The target is a nuclear transport factor 2 family protein from Nocardioides ochotonae, and the binder is a small designed protein.

Target sequence: MAVTPERIRAVVEQYVELIGRGDADEIAGLYADGASLEDPVGREPLTGREQIRKFYANLAGADISTRLFEVRICGNEAVFHFEVATRAGDASYTVAPIDLMSFDEQGRITSMRAFWSQTDMKVS

Starting binder sequence: SGLTEEALLEIAENPLGEPDPDDPPEVYAARILFSSVPEWRKAFKERVAAGESDPVDIFEDIVGANQ

Folding the sequences together gives this model.
């Protein structure tokens, strides 16, 4: 059975919420085995759940808030725009990437590419 | 601040290493930044190797210039 747009939207919403909580195991659990992650686009992709978990483990102690702006879903792919604000001491680091995700038939993420660069980051 | 020279030097060498759960938020943030923005990590390492200034000051200058 093909994955539904409703399922895809639910996973995107769950992803954004989990980023704000910094739960690396739960975030990695959204990915298929052998999935790829390129964040930001242009860096060497990470592959497999263990590399992906390690990437998200850096969120565990960070003070992060998130806000989902927009989602578009076509077939087994979603493009979404959301804000990530990381507070650290007196500084706040804010980026609003545009992410492209592909999904398998079980609604697990098979590929994630986050479009942003250092010029998109606000430091306040 | 919980962000020290020792922490920044360690993070710059291995930004995807296992974080210490007792690290303060600013150390976690530095690790996110160095793993996500390779240009900042590279610039930091080059300026430290050149002996330009204190590593904490170098880091703050790099992220502050992103205004």
């Amino acid at each position: 059975m093909a994955v539904t747009p409703e399922r895809i939207r639910a996973v995107v919403e769950q992803y954004v919420e989990l980023i704000g909580r910094g739960d690396a195991d739960e975030i990695a659990g959204l990915y298929a085995d052998g999935a790829s992650l390129e964040d930001p686009v242009g860096r060497e992709p990470l592959t497999g759940r263990e590399q992906i978990r390690k990437f998200y483990a850096n969120l565990a102690g960070a003070d992060i808030s998130t806000r989902l702006f927009e989602v578009r879903i076509c077939g087994n792919e979603a493009v979404f725009h959301f804000e990530v604000a990381t507070r650290a001491g007196d500084a706040s680091y804010t980026v609003a990437p545009i992410d492209l995700m592909s999904f398998d038939e079980q609604g697990r993420i098979t590929s994630m590419r986050a479009f942003w660069s250092q010029t998109d980051m606000k430091v306040s | 601040s919980g962000l020290t020279e020792e922490a920044l030097l360690e993070i710059a060498e291995n930004p995807l290493g296992e974080p210490d759960p007792d690290d303060p938020p600013e150390v976690y943030a530095a690790r996110i930044l160095f793993s996500s923005v390779p240009e900042w990590r590279k610039a930091f390492k080059e300026r430290v190797a050149a002996g330009e200034s204190d590593p904490v000051d170098i880091f703050e200058d790099i992220v502050g210039a992103n205004q």

Every structure and every verdict on binding below was computed, and nothing was measured in a laboratory.

## Variant 1: Arg31Ala

The first substitution, Arg31Ala in the binder's helix 2, was predicted to leave binding about the same, so the starting design remained the running best. Arg31 had packed against the target's Asn58, a helix residue, and the much smaller Ala31 still did. Nearby, the binder's Glu18 picked up packing on target Ala57 while Pro19 lost it, and Ala29 lost its packing on Tyr93. The long, charged side chain probably contributed little here.

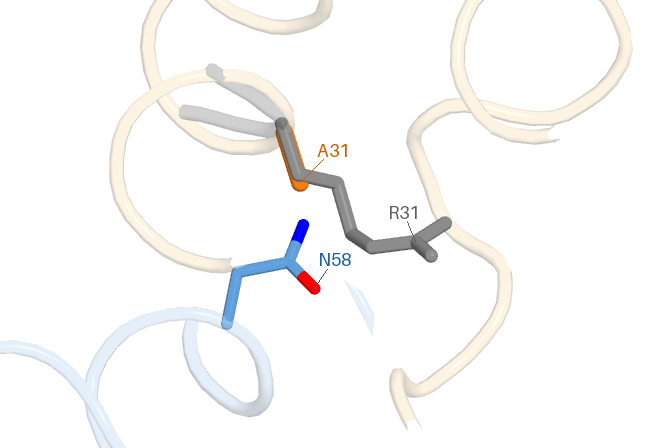
Close-up of Arg31Ala beside target Asn58, with the old side chain in gray, the new one in orange and the target's residue in blue. Here and below, any dashes link polar atoms that lie close in one sampled model; some don't hold up in repeat predictions, and the text doesn't count them.

## Variant 2: Glu26Arg

Glu26Arg, also in helix 2, was predicted to bind worse than the running best and was dropped. Glu26 had packed on the target's Ala88, in a strand. The variant could not be placed reliably on the target, so its new contacts cannot be read. One plausible reason is charge: the substitution swaps a negative side chain for a positive one near the target's own positive Arg87.

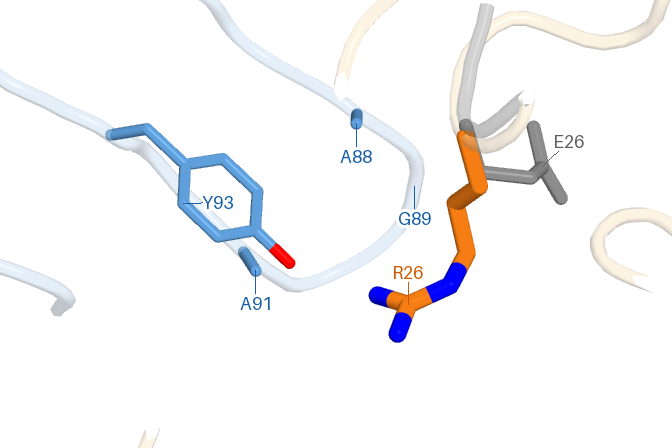
Close-up of Glu26Arg with target residues Ala88, Gly89, Ala91 and Tyr93.

## Variant 3: Pro15Ile

Replacing Pro15, in a loop near the start of the binder, with isoleucine gave a predicted loss, and the running best stood. Pro15 had made a hydrogen bond to target Asn58 through its backbone, not its side chain. No dependable arrangement emerged for Ile15. Because the old side chain had no notable contact of its own, the contacts do not explain why changing it should matter.

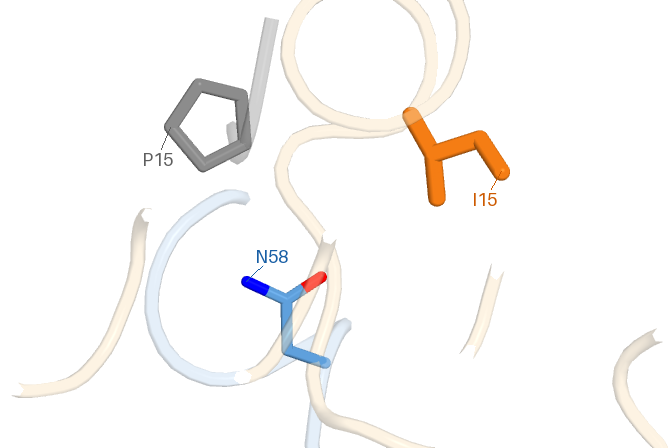
Close-up of Pro15Ile near target Asn58, with the variant laid onto the earlier design's pose.

## Variant 4: Glu26Ala and Arg31Tyr

This pair of helix 2 substitutions was predicted to destabilize the complex, and neither was kept. Before the change, Glu26 packed on target Ala88 and Arg31 on target Asn58; afterwards the predicted placement was too uncertain to show what replaced those contacts. Arg31 had already tolerated alanine, but tyrosine is far bulkier, so the loss cannot be assigned to either substitution.

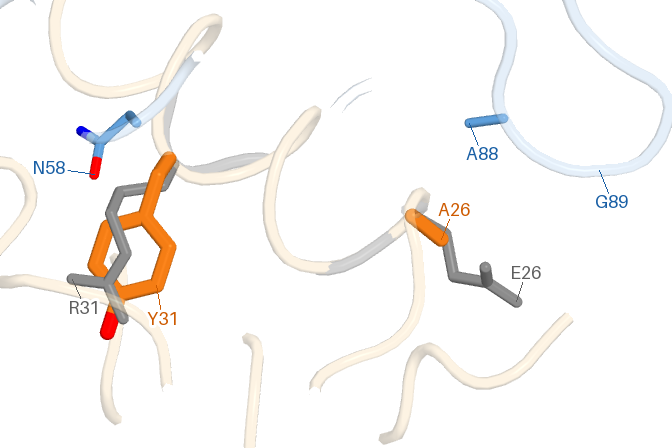
Close-up of Glu26Ala and Arg31Tyr with target residues Asn58, Ala88 and Gly89.

## Variant 5: Phe59Gln

Phe59Gln, in helix 4, was expected to be a weaker binder, so the running best was unchanged. Phe59 had only grazed the target's Tyr93, and the model gave no trustworthy position for Gln59. A polar side chain may suit the neighborhood of an aromatic tyrosine less well than phenylalanine does, though so slight a contact makes this a tentative explanation.

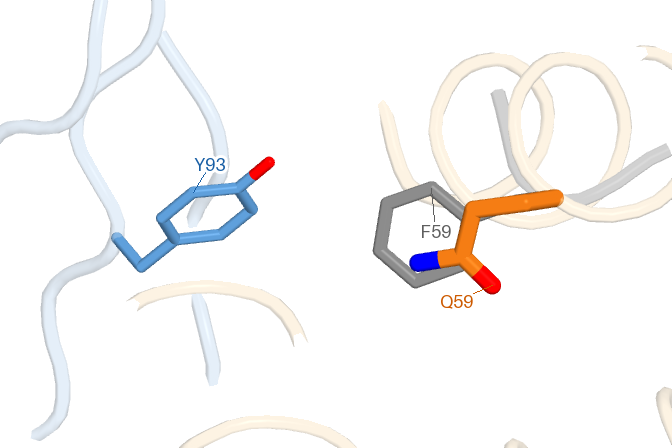
Close-up of Phe59Gln beside target Tyr93.

## Variant 6: Pro25Ala and Tyr28His

Together, these two helix 2 substitutions were predicted to bind better, and both were carried forward in a new running best. Pro25 had lightly touched the target around Gly61, Arg87 and Ala88; Ala25 packed on Ala88. Tyr28 had packed across Asn58, Ala60, Gly61 and Ala62. His28 kept Gly61 and Ala62, and its side chain formed a hydrogen bond to the backbone of Ala60.

Elsewhere in the binder, Pro19 gained packing on Asn58 and Ser35 a hydrogen bond to it, while Leu16 lost packing on Phe55 and Ile32 on Asn58. The new polar contact may have helped, but the two substitutions were never separated.

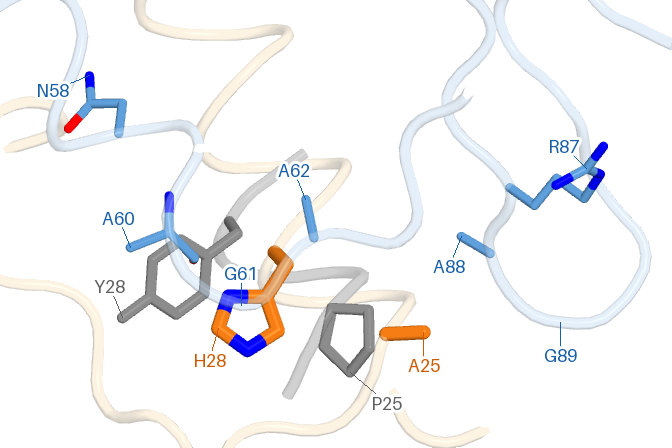
Close-up of Pro25Ala and Tyr28His with target residues Asn58, Ala60, Gly61, Ala62, Arg87, Ala88 and Gly89.

## Variant 7: Glu26Gly

Glu26Gly brought a large predicted loss against the new running best and was rejected. Glu26 still packed on target Ala88 before the change, while the variant had no well-defined seat on the target. Glycine has no side chain to offer, so the likeliest reason is that nothing remained to fill Glu26's role.

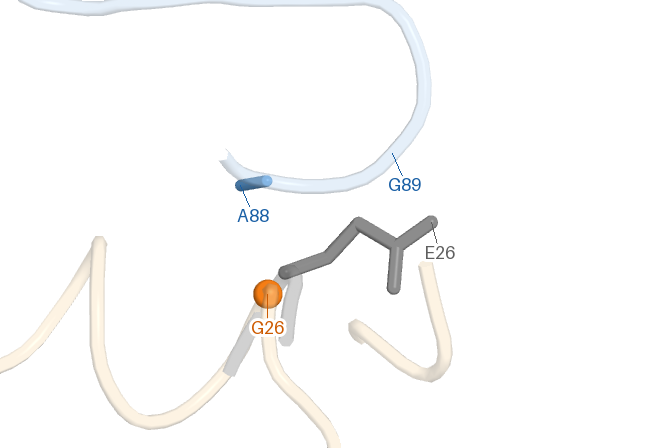
Close-up of Glu26Gly with target residues Ala88 and Gly89.

## Variant 8: Trp40Phe

Trp40Phe, in helix 3, was predicted to bind worse, and tryptophan stayed. Trp40 had packed on the target's Met121, in a loop. Where Phe40 would settle was not predicted with confidence. Phenylalanine is also aromatic but smaller, so the loss probably reflects reduced hydrophobic surface against this part of the target.

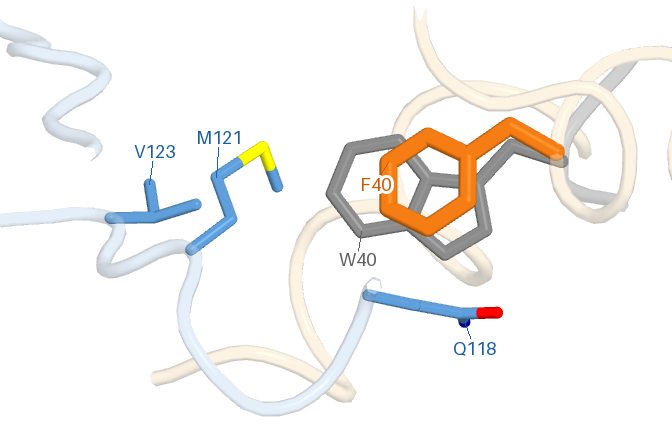
Close-up of Trp40Phe with target residues Gln118, Met121 and Val123.

## Variant 9: Ala29Gln and Glu39Trp

This combination, in helices 2 and 3, was expected to be a much weaker binder, and the running best held. Small Ala29 had packed on target Tyr93, while Glu39 had made only slight contact with Gln118. The complex was not convincingly modelled after the change. Both new side chains are larger than the old ones and may have crowded the interface, but which did the harm is unresolved.

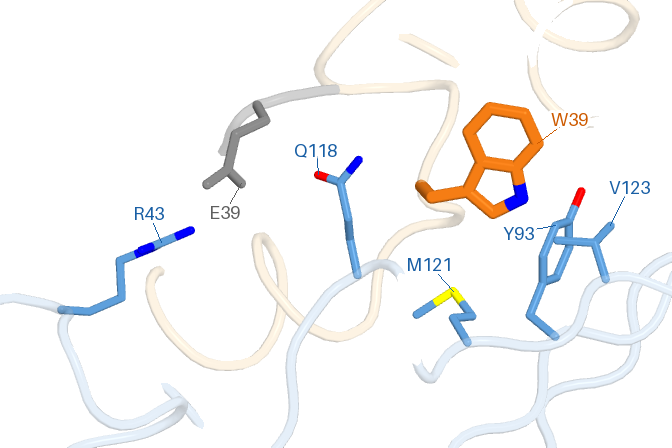
Close-up of Glu39Trp, laid onto the earlier design's pose, with target residues Arg43, Tyr93, Gln118, Met121 and Val123.

## Variant 10: Pro38Asp

With Pro38Asp, at helix 3, predicted binding was essentially unchanged, and proline was retained. Pro38 had packed on the target's Arg43, in a loop. Asp38 made no lasting contact with the target, despite carrying a charge opposite to arginine's. Leu16 of the binder regained packing on target Phe55, which may have offset the lost contact.

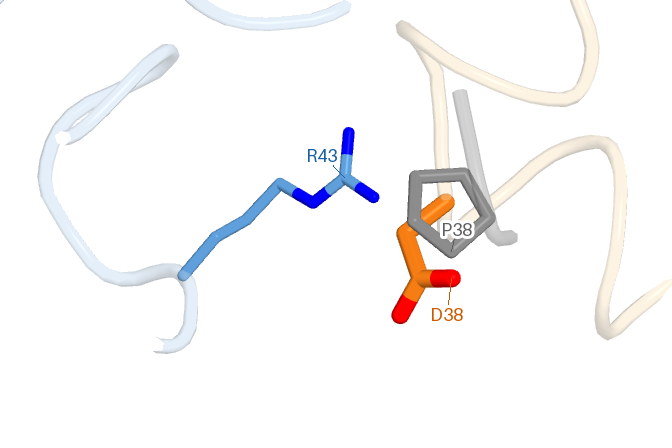
Close-up of Pro38Asp beside target Arg43.

## Variant 11: Asn66Leu

Asn66Leu, near the end of helix 4, was predicted to destabilize the complex severely, so asparagine remained. The side chain of Asn66 had made hydrogen bonds to the backbone of target Gln118 and Met121. The pose of the variant was too doubtful to list new contacts. Leucine's nonpolar side chain cannot form such bonds, which is the probable cause.

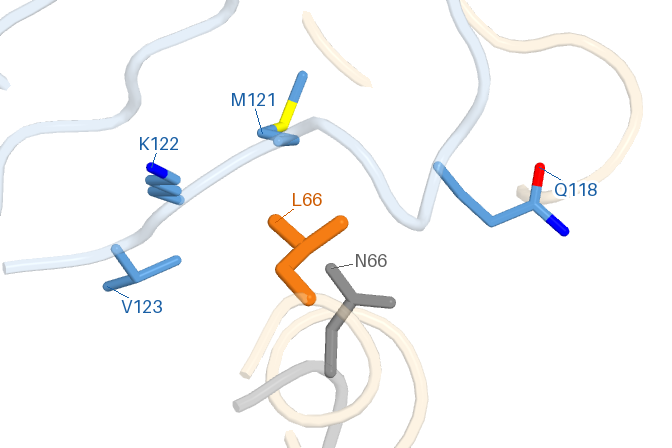
Close-up of Asn66Leu with target residues Gln118, Met121, Lys122 and Val123.

## Variant 12: Trp40His

Trp40His carried a large predicted loss, and the running best kept Trp40. That tryptophan packed on target Met121, but no firm position could be assigned to its replacement. Histidine is smaller and more polar than tryptophan, a poor exchange beside a greasy methionine. This probably explains the result, which fits the smaller loss predicted for phenylalanine.

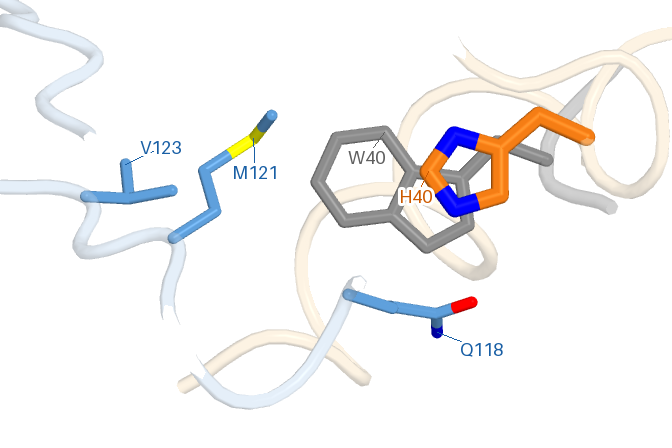
Close-up of Trp40His with target residues Gln118, Met121 and Val123.

## Variant 13: Val37Ile

Val37Ile, in the loop between helices 2 and 3, was predicted to bind better and became part of the running best. Both valine and isoleucine packed on the target's Trp116 and Gln118, and the binder's Trp40 even lost its packing on Met121. The listed contacts therefore do not show where the gain arose; isoleucine's slightly larger hydrophobic side chain may simply fill the space better.

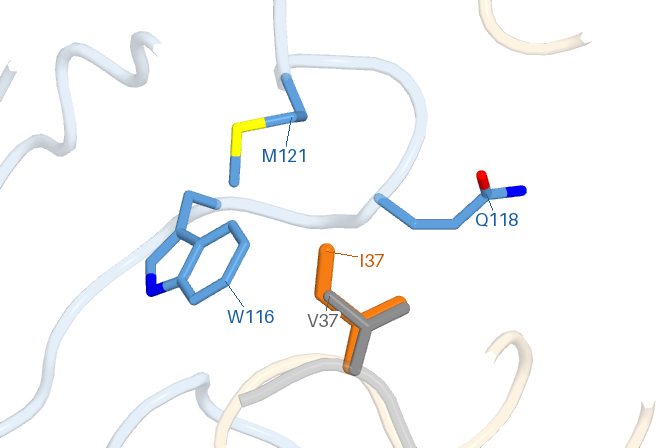
Close-up of Val37Ile with target residues Trp116, Gln118 and Met121.

## Variant 14: Ser36Trp

Ser36Trp, at the end of helix 2, produced a large predicted gain and was carried forward. Small, polar Ser36 had packed only on target Trp116. Trp36 kept that contact and added Phe55, Leu59, Val84 and Met121, a largely hydrophobic patch that a big aromatic side chain is well suited to cover.

Other binder residues also gained contacts: Ile32 packed on Asn58, Trp40 on Met121, and the backbones of Asn66 and target Val123 became hydrogen-bonded. The broad new hydrophobic contact is the likely main reason for the improvement.

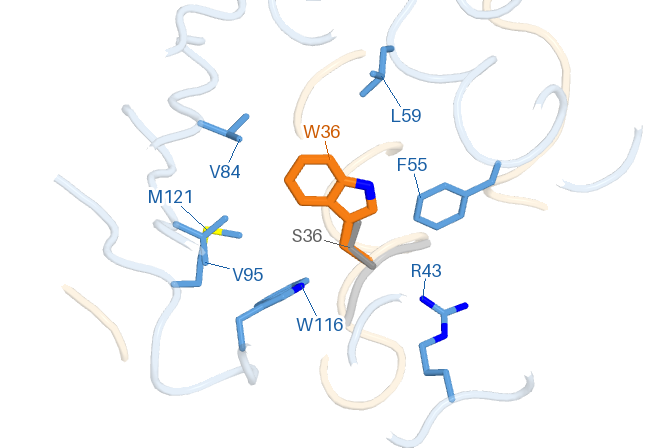
Close-up of Ser36Trp with target residues Arg43, Phe55, Leu59, Val84, Val95, Trp116 and Met121.

## Variant 15: Ser35Thr and Asn66His

This pair was predicted to bind far worse, and neither substitution was kept. In helix 2, Thr35 preserved the hydrogen bond to target Asn58 and gained packing on Phe55, but lost Ser35's backbone hydrogen bond to Arg43. In helix 4, His66 kept the backbone pairing with Val123 but lost the side-chain hydrogen bonds to Gln118 and to the backbone of Gln118 and Met121, along with packing on Val123.

Trp40 also exchanged packing on Gln118 for a hydrogen bond, and Glu39 began to pack there. The lost polar contacts at position 66 probably mattered, but the pair does not isolate them.

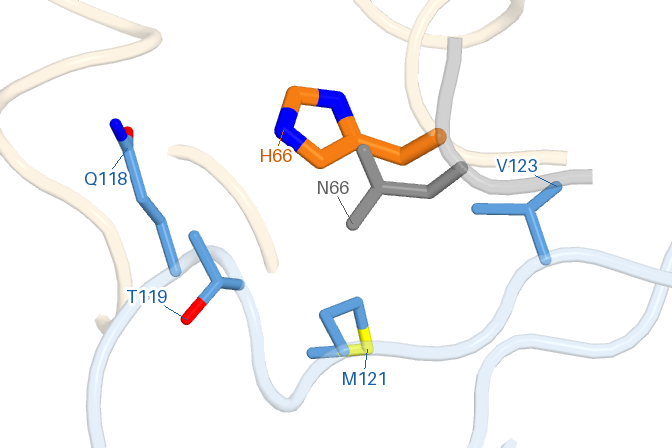
Close-up of Asn66His with target residues Gln118, Thr119, Met121 and Val123.

## Variant 16: Trp40Phe and Gln67Ile

Retrying Trp40Phe, now with Gln67Ile at the tail of the binder, was expected to give a much weaker binder, so both were discarded. Curiously, Phe40 still packed on target Gln118 and Met121, and Ile67 on Val123, as their predecessors had. The visible damage was next door: Asn66 lost its hydrogen bond to Gln118 and both its backbone pairing with and packing on Val123, gaining only packing on Met121. That disruption may underlie the loss, though the share of each substitution is unknown.

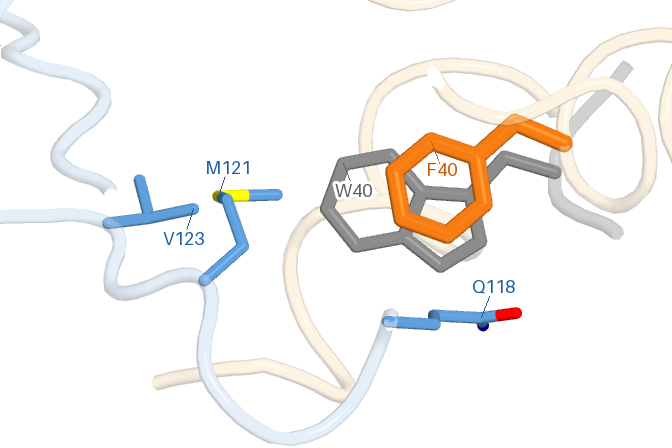
Close-up of Trp40Phe with target residues Gln118, Met121 and Val123.

## Variant 17: Glu26Val and Asn66Asp

Glu26Val with Asn66Asp brought another large predicted loss, leaving the running best intact. Val26 only brushed target Ala88, where Glu26 had packed. Asp66 kept just a faint touch on Gln118, losing Asn66's hydrogen bonds to Gln118, Met121 and Val123. The binder's Val63 moved from Tyr93 to Val123, while Gln67 gained a hydrogen bond to the backbone of Met121 and packing on Lys122. Aspartate lacks asparagine's neutral amide, a likely handicap, but Glu26Val may have contributed too.

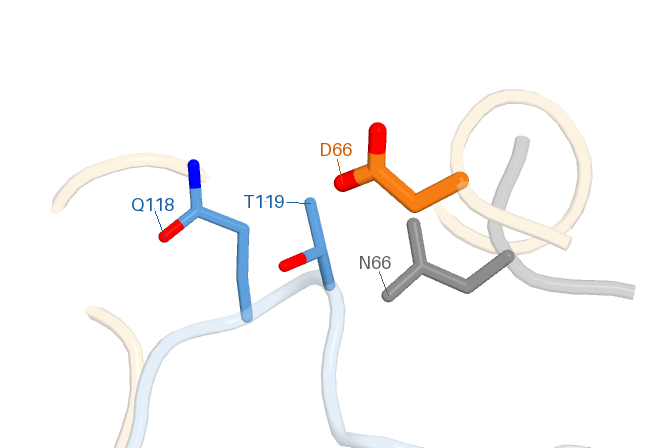
Close-up of Asn66Asp with target residues Gln118 and Thr119, with the old binder laid onto the new pose.

## Variant 18: Glu18Lys

Glu18Lys, in the loop before helix 2, was predicted to bind worse and was not adopted. Glu18 had formed a salt bridge with the target's Arg53, in a helix; Lys18 held no stable contact with the target. Two positive charges repel, so reversing the binder's charge here probably cost the attraction and added a penalty.

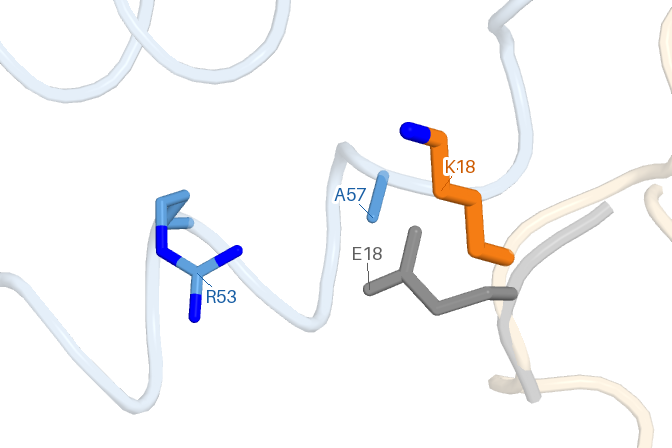
Close-up of Glu18Lys with target residues Arg53 and Ala57.

## The final design

The overall best was the design from variant 14, combining Pro25Ala, Tyr28His, Val37Ile and Ser36Trp. It was predicted to bind far better than the starting design.

Final binder sequence: SGLTEEALLEIAENPLGEPDPDDPAEVHAARILFSWIPEWRKAFKERVAAGESDPVDIFEDIVGANQ

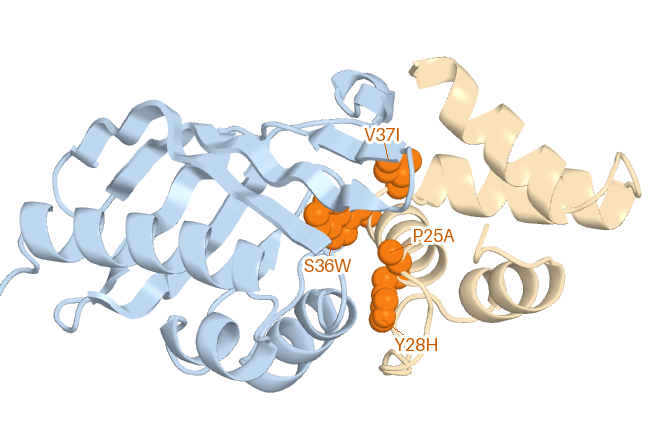
The whole final complex, with the target in pale blue, the binder in pale orange and the side chains that differ from the start as orange spheres.

## What this target wants from a binder

The predictions favor a broad hydrophobic contact at the center of the interface. Position 36 wants a large aromatic side chain: tryptophan there covered target Phe55, Leu59, Val84, Trp116 and Met121. Isoleucine was preferred to valine at position 37, beside Trp116 and Gln118. Position 40 favors tryptophan; phenylalanine was predicted to be worse and histidine much worse.

At the edges, specific polar groups appear to matter. Position 66 favors asparagine, whose side chain reaches the backbone of Gln118 and Met121. Leucine alone was predicted to be very harmful, while histidine and aspartate failed only in company with other substitutions. Position 18 wants a negative charge facing Arg53, and a positive one is best avoided. Position 26 favors glutamate beside Ala88: arginine and glycine each gave a predicted loss alone, while alanine and valine were tested only in pairs.

Alanine at 25 and histidine at 28 were favored together, with their separate value unknown. Proline at 15 and phenylalanine at 59 also seem worth keeping, although the contacts explain them poorly. Positions 31 and 38 look more forgiving, since alanine and aspartate, respectively, changed little. The effects of substitutions at 29, 35, 39 and 67 remain unresolved, because each was tried only alongside another.